The binder, a nanobody, covers a patch of the DUF2288 domain-containing protein from Denitrificimonas caeni where helices, strands and loops meet. Aliphatic side chains and a tryptophan give the patch a hydrophobic centre, bordered by polar and charged groups. All structures and binding changes here are computed from modelled complexes, not measured.

Target sequence: MSNEISDLYAQLLGQTARMSWAEIMPIFAKGMVLWVASDQDLVAVAEQIINDDKKTISALMQQKALHNLQDEQALDFQQRDPELWAVVVAPWLIVQERQNTTSH

Starting nanobody: QVQLVESGGGLVQPGRSLRLSCAASGYTSNYLLMAWYRQAPGKQRELVASILAGGSPDYADSVKGRFTISRDNGKNTVYLQMNSLKPEDTAVYYCNVDYSDYWGQGTQVTVSS

Modelled complex:
Amino acid sequence: MSNEISDLYAQLLGQTARMSWAEIMPIFAKGMVLWVASDQDLVAVAEQIINDDKKTISALMQQKALHNLQDEQALDFQQRDPELWAVVVAPWLIVQERQNTTSH
Amino acid sequence: QVQLVESGGGLVQPGRSLRLSCAASGYTSNYLLMAWYRQAPGKQRELVASILAGGSPDYADSVKGRFTISRDNGKNTVYLQMNSLKPEDTAVYYCNVDYSDYWGQGTQVTVSS
Repeated sequence: MSNEISDLYAQLLGQTARMSWAEIMPIFAKGMVLWVASDQDLVAVAEQIINDDKKTISALMQQKALHNLQDEQALDFQQRDPELWAVVVAPWLIVQERQNTTSH
Repeated sequence: QVQLVESGGGLVQPGRSLRLSCAASGYTSNYLLMAWYRQAPGKQRELVASILAGGSPDYADSVKGRFTISRDNGKNTVYLQMNSLKPEDTAVYYCNVDYSDYWGQGTQVTVSS
């Protein structure tokens, strides 16, 4: 049948996990957190970084859909403690906020 | 808050070579993209070359085959090897990281007989 996802994508999907801001903050303090916009596929972006996909990654960065997590965003995450999903692509932790999440 | 320091510019004859260096420093040392831009008098700043952390480069058509971008991630430094220089390469060269709004003073390259 179709082989629409790669072995690398499947591996990264299995390594993607929810993390609290408290767990992410020390990594952010070292300048090692990349933020991905909520309309992107986090796992696909992680795969594209590993594959050094110049065209795709440059386009995402120019669109402001991928960049180092900014101080203003970090403060917002600290205040709201939103649902954050993360995957490691060394040396970075790549983080995405899940949009439209309803909390209790 | 990134400080960018370009160096290696100079006055050279057409056909000669120069190597530019740019050191980036700030609170992070992990830049995904590093790039060289140039600005000639009366013109807008234009992208010359860019390079991702894994080493994949991209070049403006006007410099393909003559310029080579490289980086040393351990030193947060990006380089531009400029061969077969032409008078139209005359410009102030600037480096940039991650499409940021931070710029250094640049380094002047002048190609003239």

Numbering runs sequentially along each chain, not by an antibody scheme. Substitutions are always in the binder, and the baseline is the best design so far, initially the starting nanobody.

## Variant 1

We begin with N30→R and Y31→F in CDR1 and D98→N in CDR3. N30 lies against target P91 and W92, its backbone hydrogen-bonding to W92. Y31 grazes that tryptophan, and D98 rests on target M61. Predicted affinity falls sharply from the baseline. The variant has no reliable placement on the target, so there are no contacts to explain why.

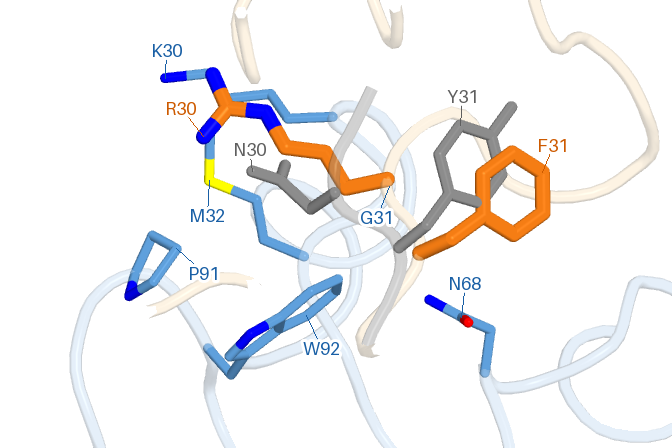
N30→R and Y31→F near target G31, P91 and W92, with old side chains gray, new ones orange and target residues blue. In every panel, a dashed line is a polar contact in that particular model; a bond that most other predictions lack is treated as absent in the text.

## Variant 2

Y27→F in CDR1 comes with G55→P and D58→P in CDR2. Y27 touches target G31, the G55 backbone hydrogen-bonds to target D52, and D58 forms a salt bridge with target K54. The modelled hold is far looser than the baseline's. Again no convincing complex emerges. Proline restricts the backbone and lacks an amide hydrogen, so CDR2 may be distorted.

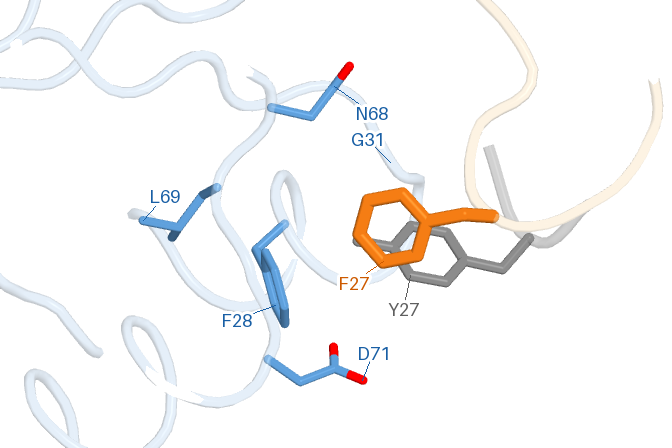
Y27→F, overlaid on the earlier design's pose, near target F28, G31 and N68.

## Variant 3

Next come L32→H in CDR1 and P57→V and D58→T in CDR2. L32 sits among target I57, M61, L66 and W92, while P57 brushes target K54, the partner of D58. The binder is predicted to bind much more loosely. Its position is uncertain, but a polar ring in hydrophobic surroundings and a missing charge are both plausible costs.

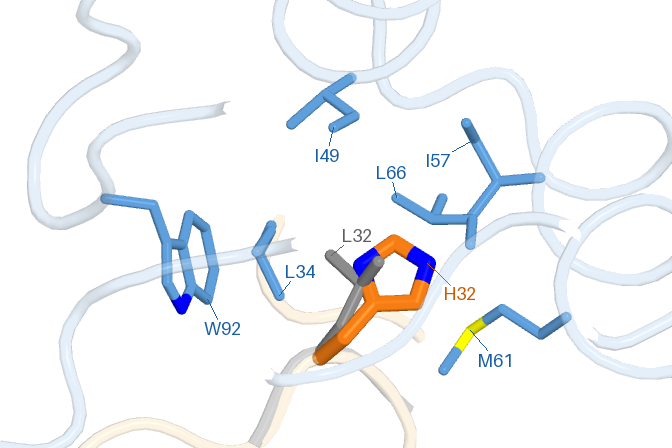
L32→H, overlaid on the earlier design's pose, among target I57, M61, L66 and W92.

## Variant 4

L32→I changes the shape of that same leucine, and I51→L alters a CDR2 residue with no lasting target contact. By prediction, this binder should bind less avidly than the baseline. I32 keeps target M61 and W92 and reaches I49, but leaves I57 and L66. L51 just brushes target K54. The backbones of binder G54 and G55 lose their bonds to target D52, suggesting a shifted loop, though the cause of the decline is unclear.

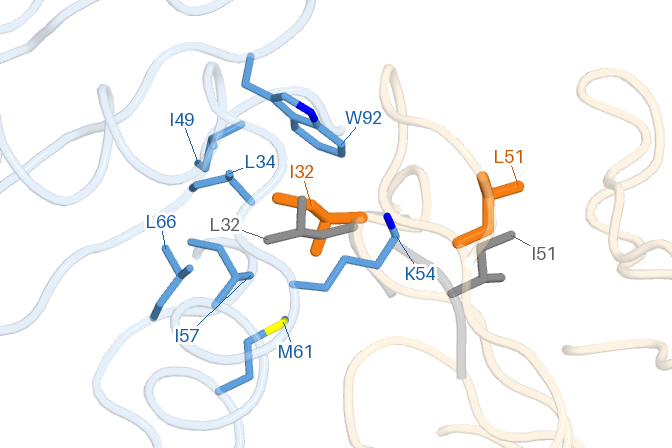
L32→I and I51→L with target I49, K54, M61 and W92.

## Variant 5

L52→Y and G54→K both lie in CDR2. L52 nestles against target D52, K54 and I57, and the G54 backbone bonds to target D52. Computed affinity decreases relative to the baseline. Y52 hydrogen-bonds to the target backbone at K54 and S58, and the new lysine reaches the backbone of target A90 and lies on W92. Bonds from binder G55 and S56 to target D52 are lost, so the larger side chains may displace the loop.

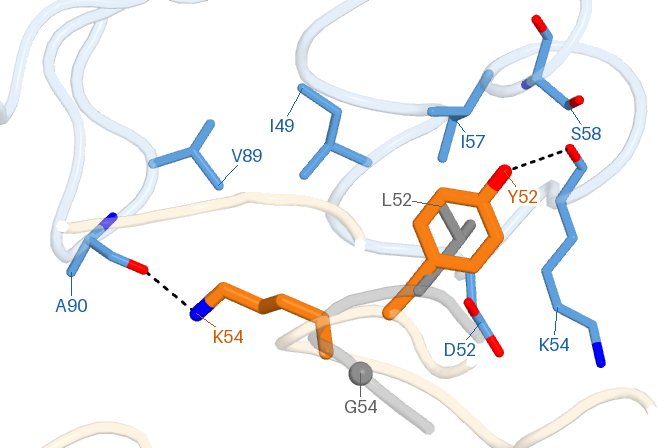
L52→Y and G54→K with target D52, K54, I57, S58 and A90.

## Variant 6

I51→L returns, now with A53→S, whose alanine rests on target W92. Judged against the baseline, the predicted hold is firmer. S53 stays on the tryptophan and adds a hydrogen bond to it, while L51 again only brushes target K54. The N30 backbone gains bonds to target G31 and N68, and L32 reaches target L34. A small hydroxyl beside the indole may help, although it is not tested alone. Both substitutions enter the baseline.

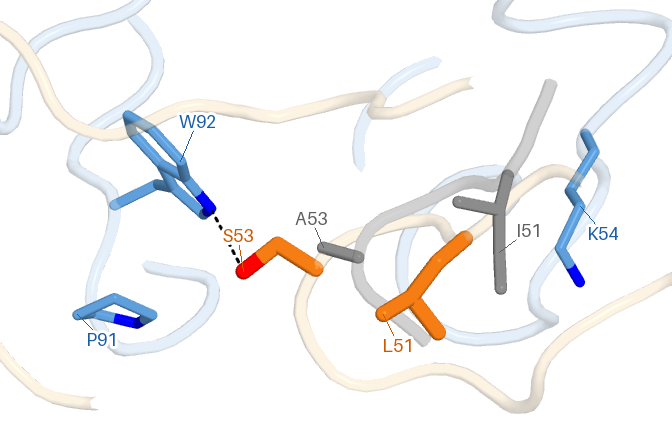
A53→S and I51→L with target K54, P91 and W92.

## Variant 7

S56→D is paired with Y99→N in CDR3. The S56 backbone bonds to target D52 and K54, and Y99 covers target M61 and Q62, hydrogen-bonding to the latter. The binder is expected to bind tighter than the baseline. D56 keeps the backbone bonds, despite bringing its negative charge close to target D52. N99 stays on M61 and hydrogen-bonds to the side chain and backbone of target S58, so a compact polar group may suit this helix face. Both substitutions are kept.

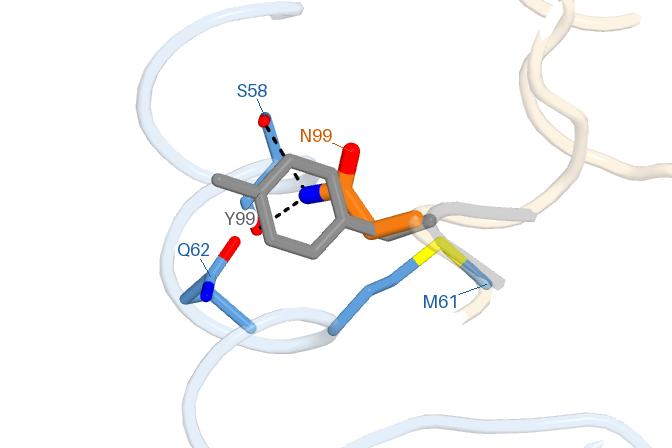
Y99→N beside target S58, M61 and Q62.

## Variant 8

S29→K, N30→S and L32→Y all fall in CDR1. S29 touches target N68. N30 makes backbone bonds to target G31 and N68 and lies on M32 and W92, while L32 contacts target L34, I49, M61, L66 and W92. The model has this variant binding far less avidly than the baseline. K29 gains a salt bridge to target D71, but S30 loses G31 and M32, and Y32 trades L66 for I57. Tyrosine may be too bulky for the hydrophobic centre.

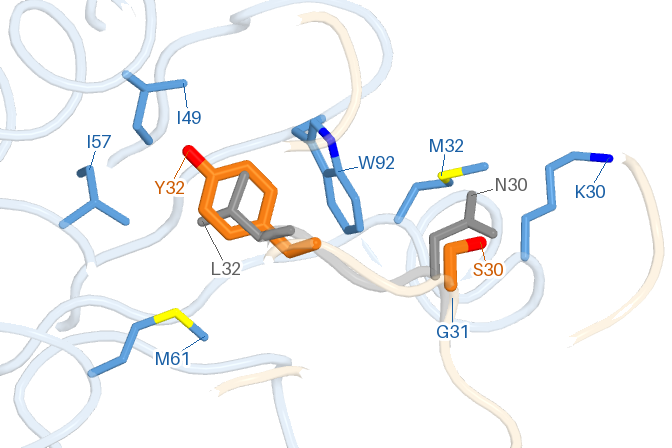
L32→Y and N30→S with target G31, M32, I49, I57, M61 and W92.

## Variant 9

Y27→L replaces a tyrosine that skims target N68 and Q70, and L52→I the leucine against target D52, K54 and I57. Predicted affinity drops below the baseline's. L27 makes no persistent contact, I52 loses target D52, and binder S53 loses its hydrogen bond to target W92. Branching next to the backbone may fit less well at position 52.

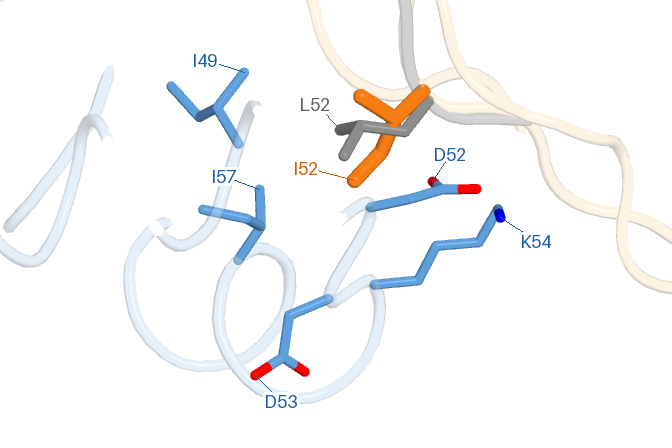
L52→I beside target D52, K54 and I57.

## Variant 10

L32→Y, in the hydrophobic centre, now accompanies D56→S, which restores serine where the backbone bonds to target D52 and K54. The computed hold is much looser than the baseline's. Y32 loses target I49 and L66. S56 gains side-chain hydrogen bonds to D52 and K54 and removes the like-charge pairing, yet this does not rescue the variant. Tyrosine, shared with variant 8, is the natural suspect.

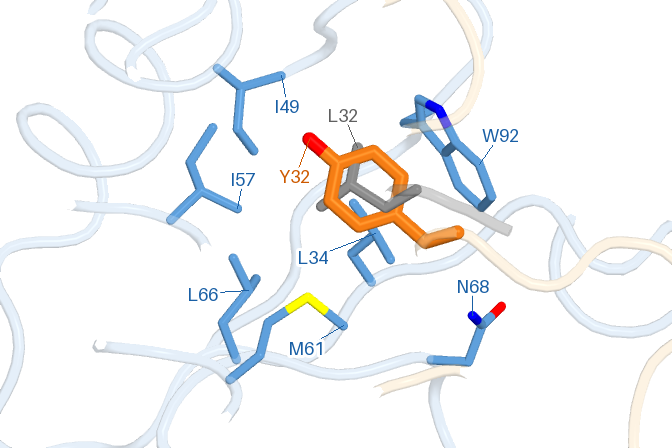
L32→Y among target L34, I49, M61, L66 and W92.

## Variant 11

N30→H changes the residue beside target G31, M32, N68 and W92, and D58→Y the salt-bridge partner of target K54. The binder is predicted to bind more loosely. H30 keeps most contacts but exchanges the G31 bond for one to the backbone of target K30. Y58 lies against the target's K54 without offering it a countercharge, which may account for some of the loss.

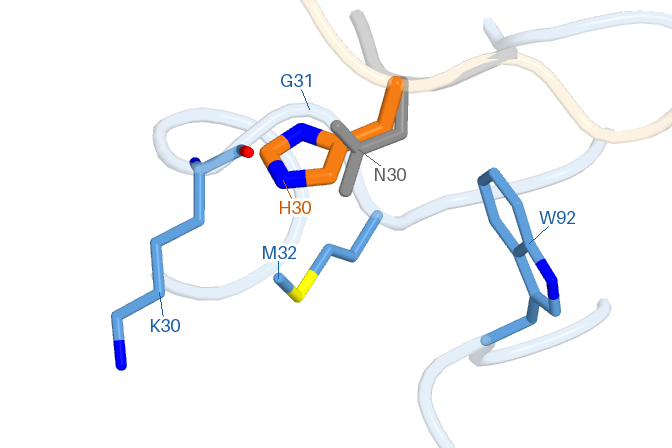
N30→H near target K30, G31, M32 and W92.

## Variant 12

T28→I, L32→I and N99→S span CDR1 and CDR3. T28 grazes target G31, L32 fills the hydrophobic centre, and N99 bonds to target S58 while resting on M61. This binder is expected to bind more avidly than the baseline. I28 has no stable contact, I32 keeps target L34, I49, M61 and W92 but not L66, and S99 retains M61 and the side-chain bond to S58. These contacts do not explain the gain. Given variant 4, the value of I32 may depend on its companions. All three substitutions carry forward.

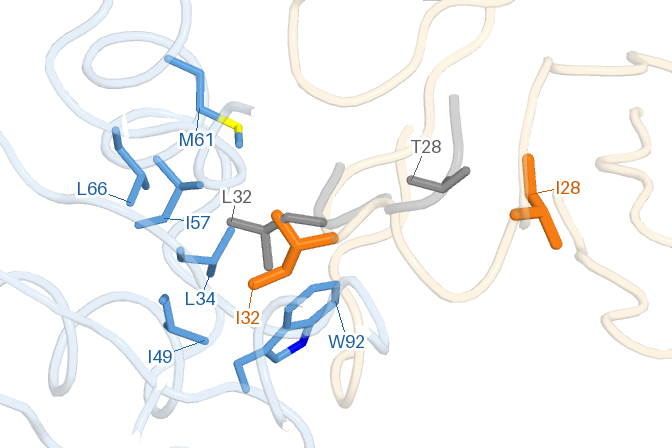
L32→I and T28→I, with target L34, I49, M61 and W92.

## Variant 13

Here we have N30→R, I32→F and S99→G. N30 now bonds to the backbone of target K30 and, through its own backbone, to N68. I32 occupies the centre, and S99 bonds to target S58. Modelled affinity decreases steeply against the baseline. R30 preserves the contacts and F32 adds target I57, but G99 loses S58 and M61, and the salt bridge from D58 to target K54 breaks. The ring may push the partners apart, and glycine leaves no side chain to anchor CDR3.

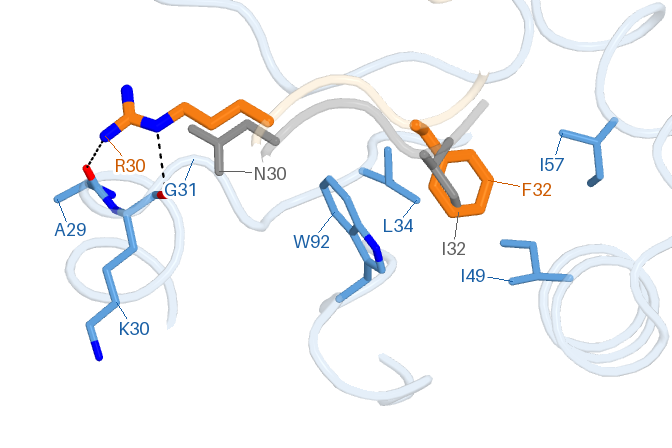
N30→R and I32→F with target K30, G31, L34, I57 and W92.

## Variant 14

I32→V shortens the central side chain, while S53→T and G55→S enlarge residues that respectively lie on target W92 and skim target D52. The predicted hold is far looser than the baseline's. T53 adds target P91 and S55 settles against D52, but V32 no longer reaches target I49. Binder L52 also loses target I57, and D56 its bond to D52. An underfilled centre and a crowded CDR2 could both contribute.

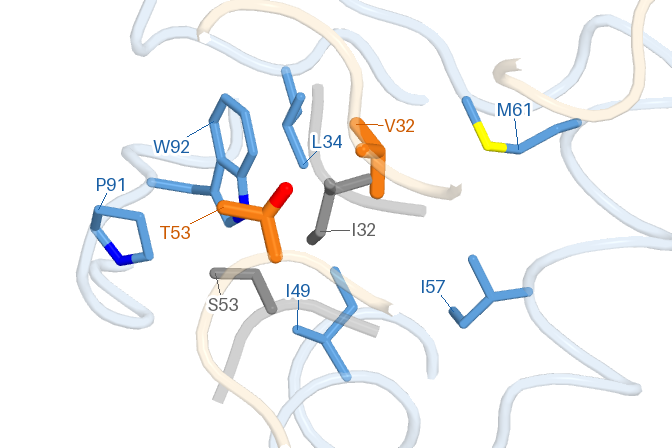
I32→V and S53→T with target L34, I49, M61, P91 and W92.

## Variant 15

I32→W in the centre comes with S99→A and D101→E in CDR3. S99 bonds to target S58, and D101 forms a salt bridge with target K64. The binder is computed to bind much more loosely. W32 loses target I49, and A99 touches target S58 and Q62 but has no hydroxyl to bond with. E101 loses its salt bridge despite keeping the charge, suggesting that side-chain length matters there.

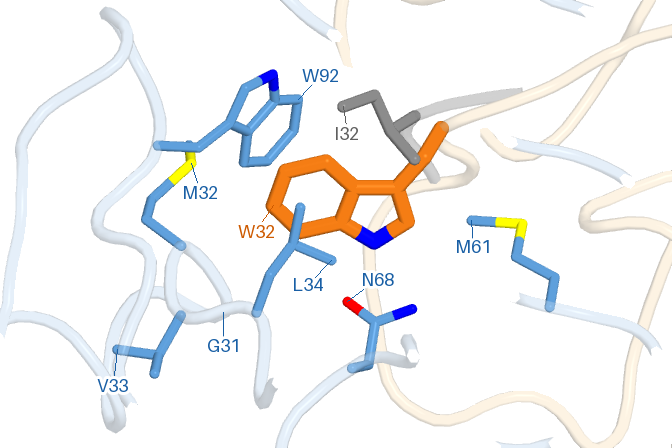
I32→W near target L34, M61 and W92.

## Variant 16

D58→Y and D101→W put aromatics in place of the aspartates paired with target K54 and K64. By prediction, the variant should bind far less avidly than the baseline. It has no dependable docked arrangement, though losing both salt bridges is a reasonable explanation.

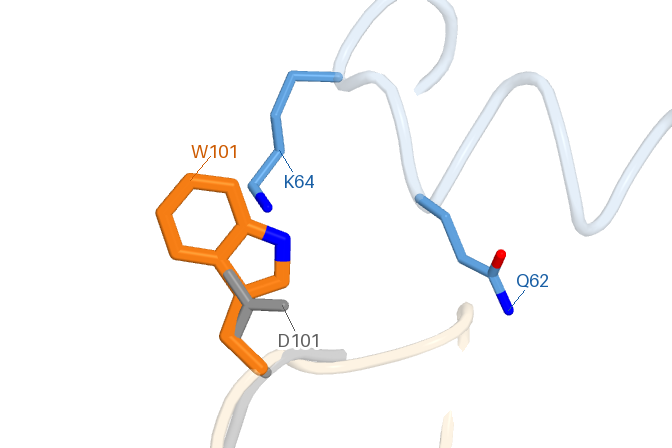
D101→W, overlaid on the earlier design's pose, near target Q62 and K64.

## Variant 17

I32→F and S99→G again alter the centre and the link to target S58, this time with D98→N, whose aspartate rests on target M61. Predicted affinity falls well below the baseline's. F32 adds target I57, N98 keeps M61 and bonds to target N68, and G99 only grazes target M61 and K64. The resemblance to variant 13 points to the shared pair, without separating its members.

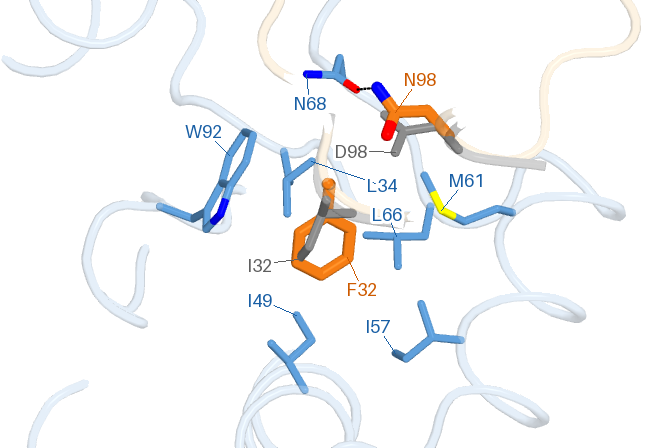
I32→F and D98→N with target I57, M61, N68 and W92.

## Variant 18

Y31→G removes a side chain that brushes target W92, and D58→S removes the charge facing target K54. Against the baseline, the modelled hold is looser. The glycine still brushes W92, and the serine touches K54 without a salt bridge. The missing charge is the visible loss, though glycine may also make CDR1 more flexible.

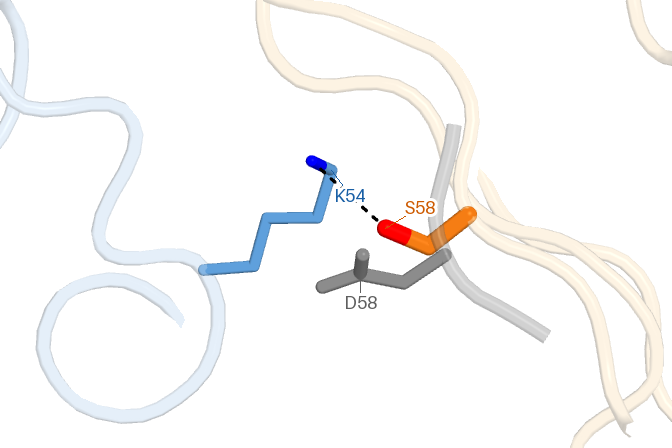
D58→S beside target K54.

## Variant 19

N30→S shortens the residue bonded to the backbone of target K30, and L52→I reshapes the one against target I49, D52, K54 and I57. The binder is expected to bind much more loosely. S30 loses the K30 bond, I52 loses I49, and binder S99 comes off target M61. Both substitutions appeared in earlier weakened variants, so either may be responsible.

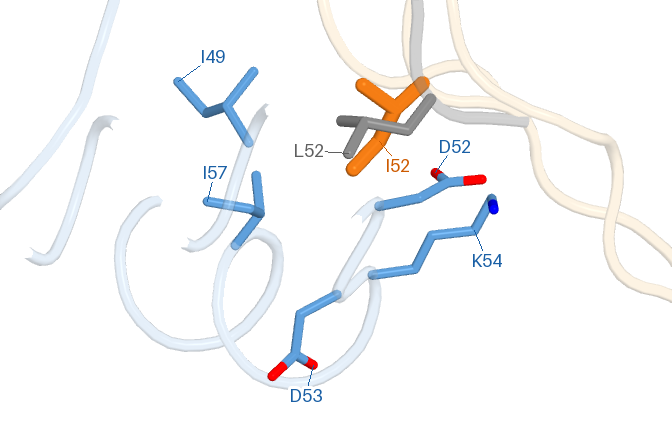
L52→I with target I49, D52, K54 and I57.

## The resulting design

The best design is variant 12, which differs from the start by T28→I, L32→I, I51→L, A53→S, S56→D and Y99→S. It is predicted to bind far more strongly than the starting nanobody, with a confidently modelled interface.

Final sequence: QVQLVESGGGLVQPGRSLRLSCAASGYISNYILMAWYRQAPGKQRELVASLLSGGDPDYADSVKGRFTISRDNGKNTVYLQMNSLKPEDTAVYYCNVDSSDYWGQGTQVTVSS

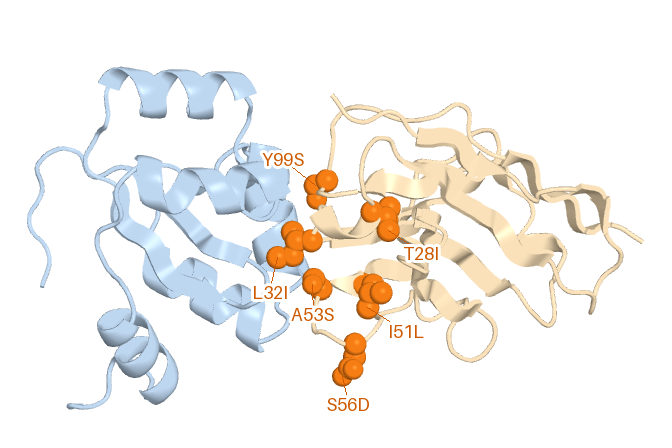
The final complex, with the target pale blue, the binder pale orange and side chains that differ from the start as orange spheres.

Because substitutions always came in groups, preferences at single positions are inferences. At the centre, the predictions favor a medium aliphatic side chain, isoleucine or leucine, at binder position 32, against target L34, I49, M61 and W92. Every variant with an aromatic or valine there fared much worse. Beside it, they favor leucine at 52, against target I49 and I57, and a small serine at 53, on target W92.

Around the rim, they favor asparagine at 30, along the backbone near target K30 and G31, and a small hydrogen-bonding side chain at 99, facing target S58 and M61. Aspartates at 58 and 101 pair with target K54 and K64, D98 rests on target M61, and position 56 holds target D52 and K54 through its backbone. The predictions argue against bulk in the centre, added prolines in CDR2, stripping the polar group from 99 and giving up either salt bridge, even when the replacement offers new contacts.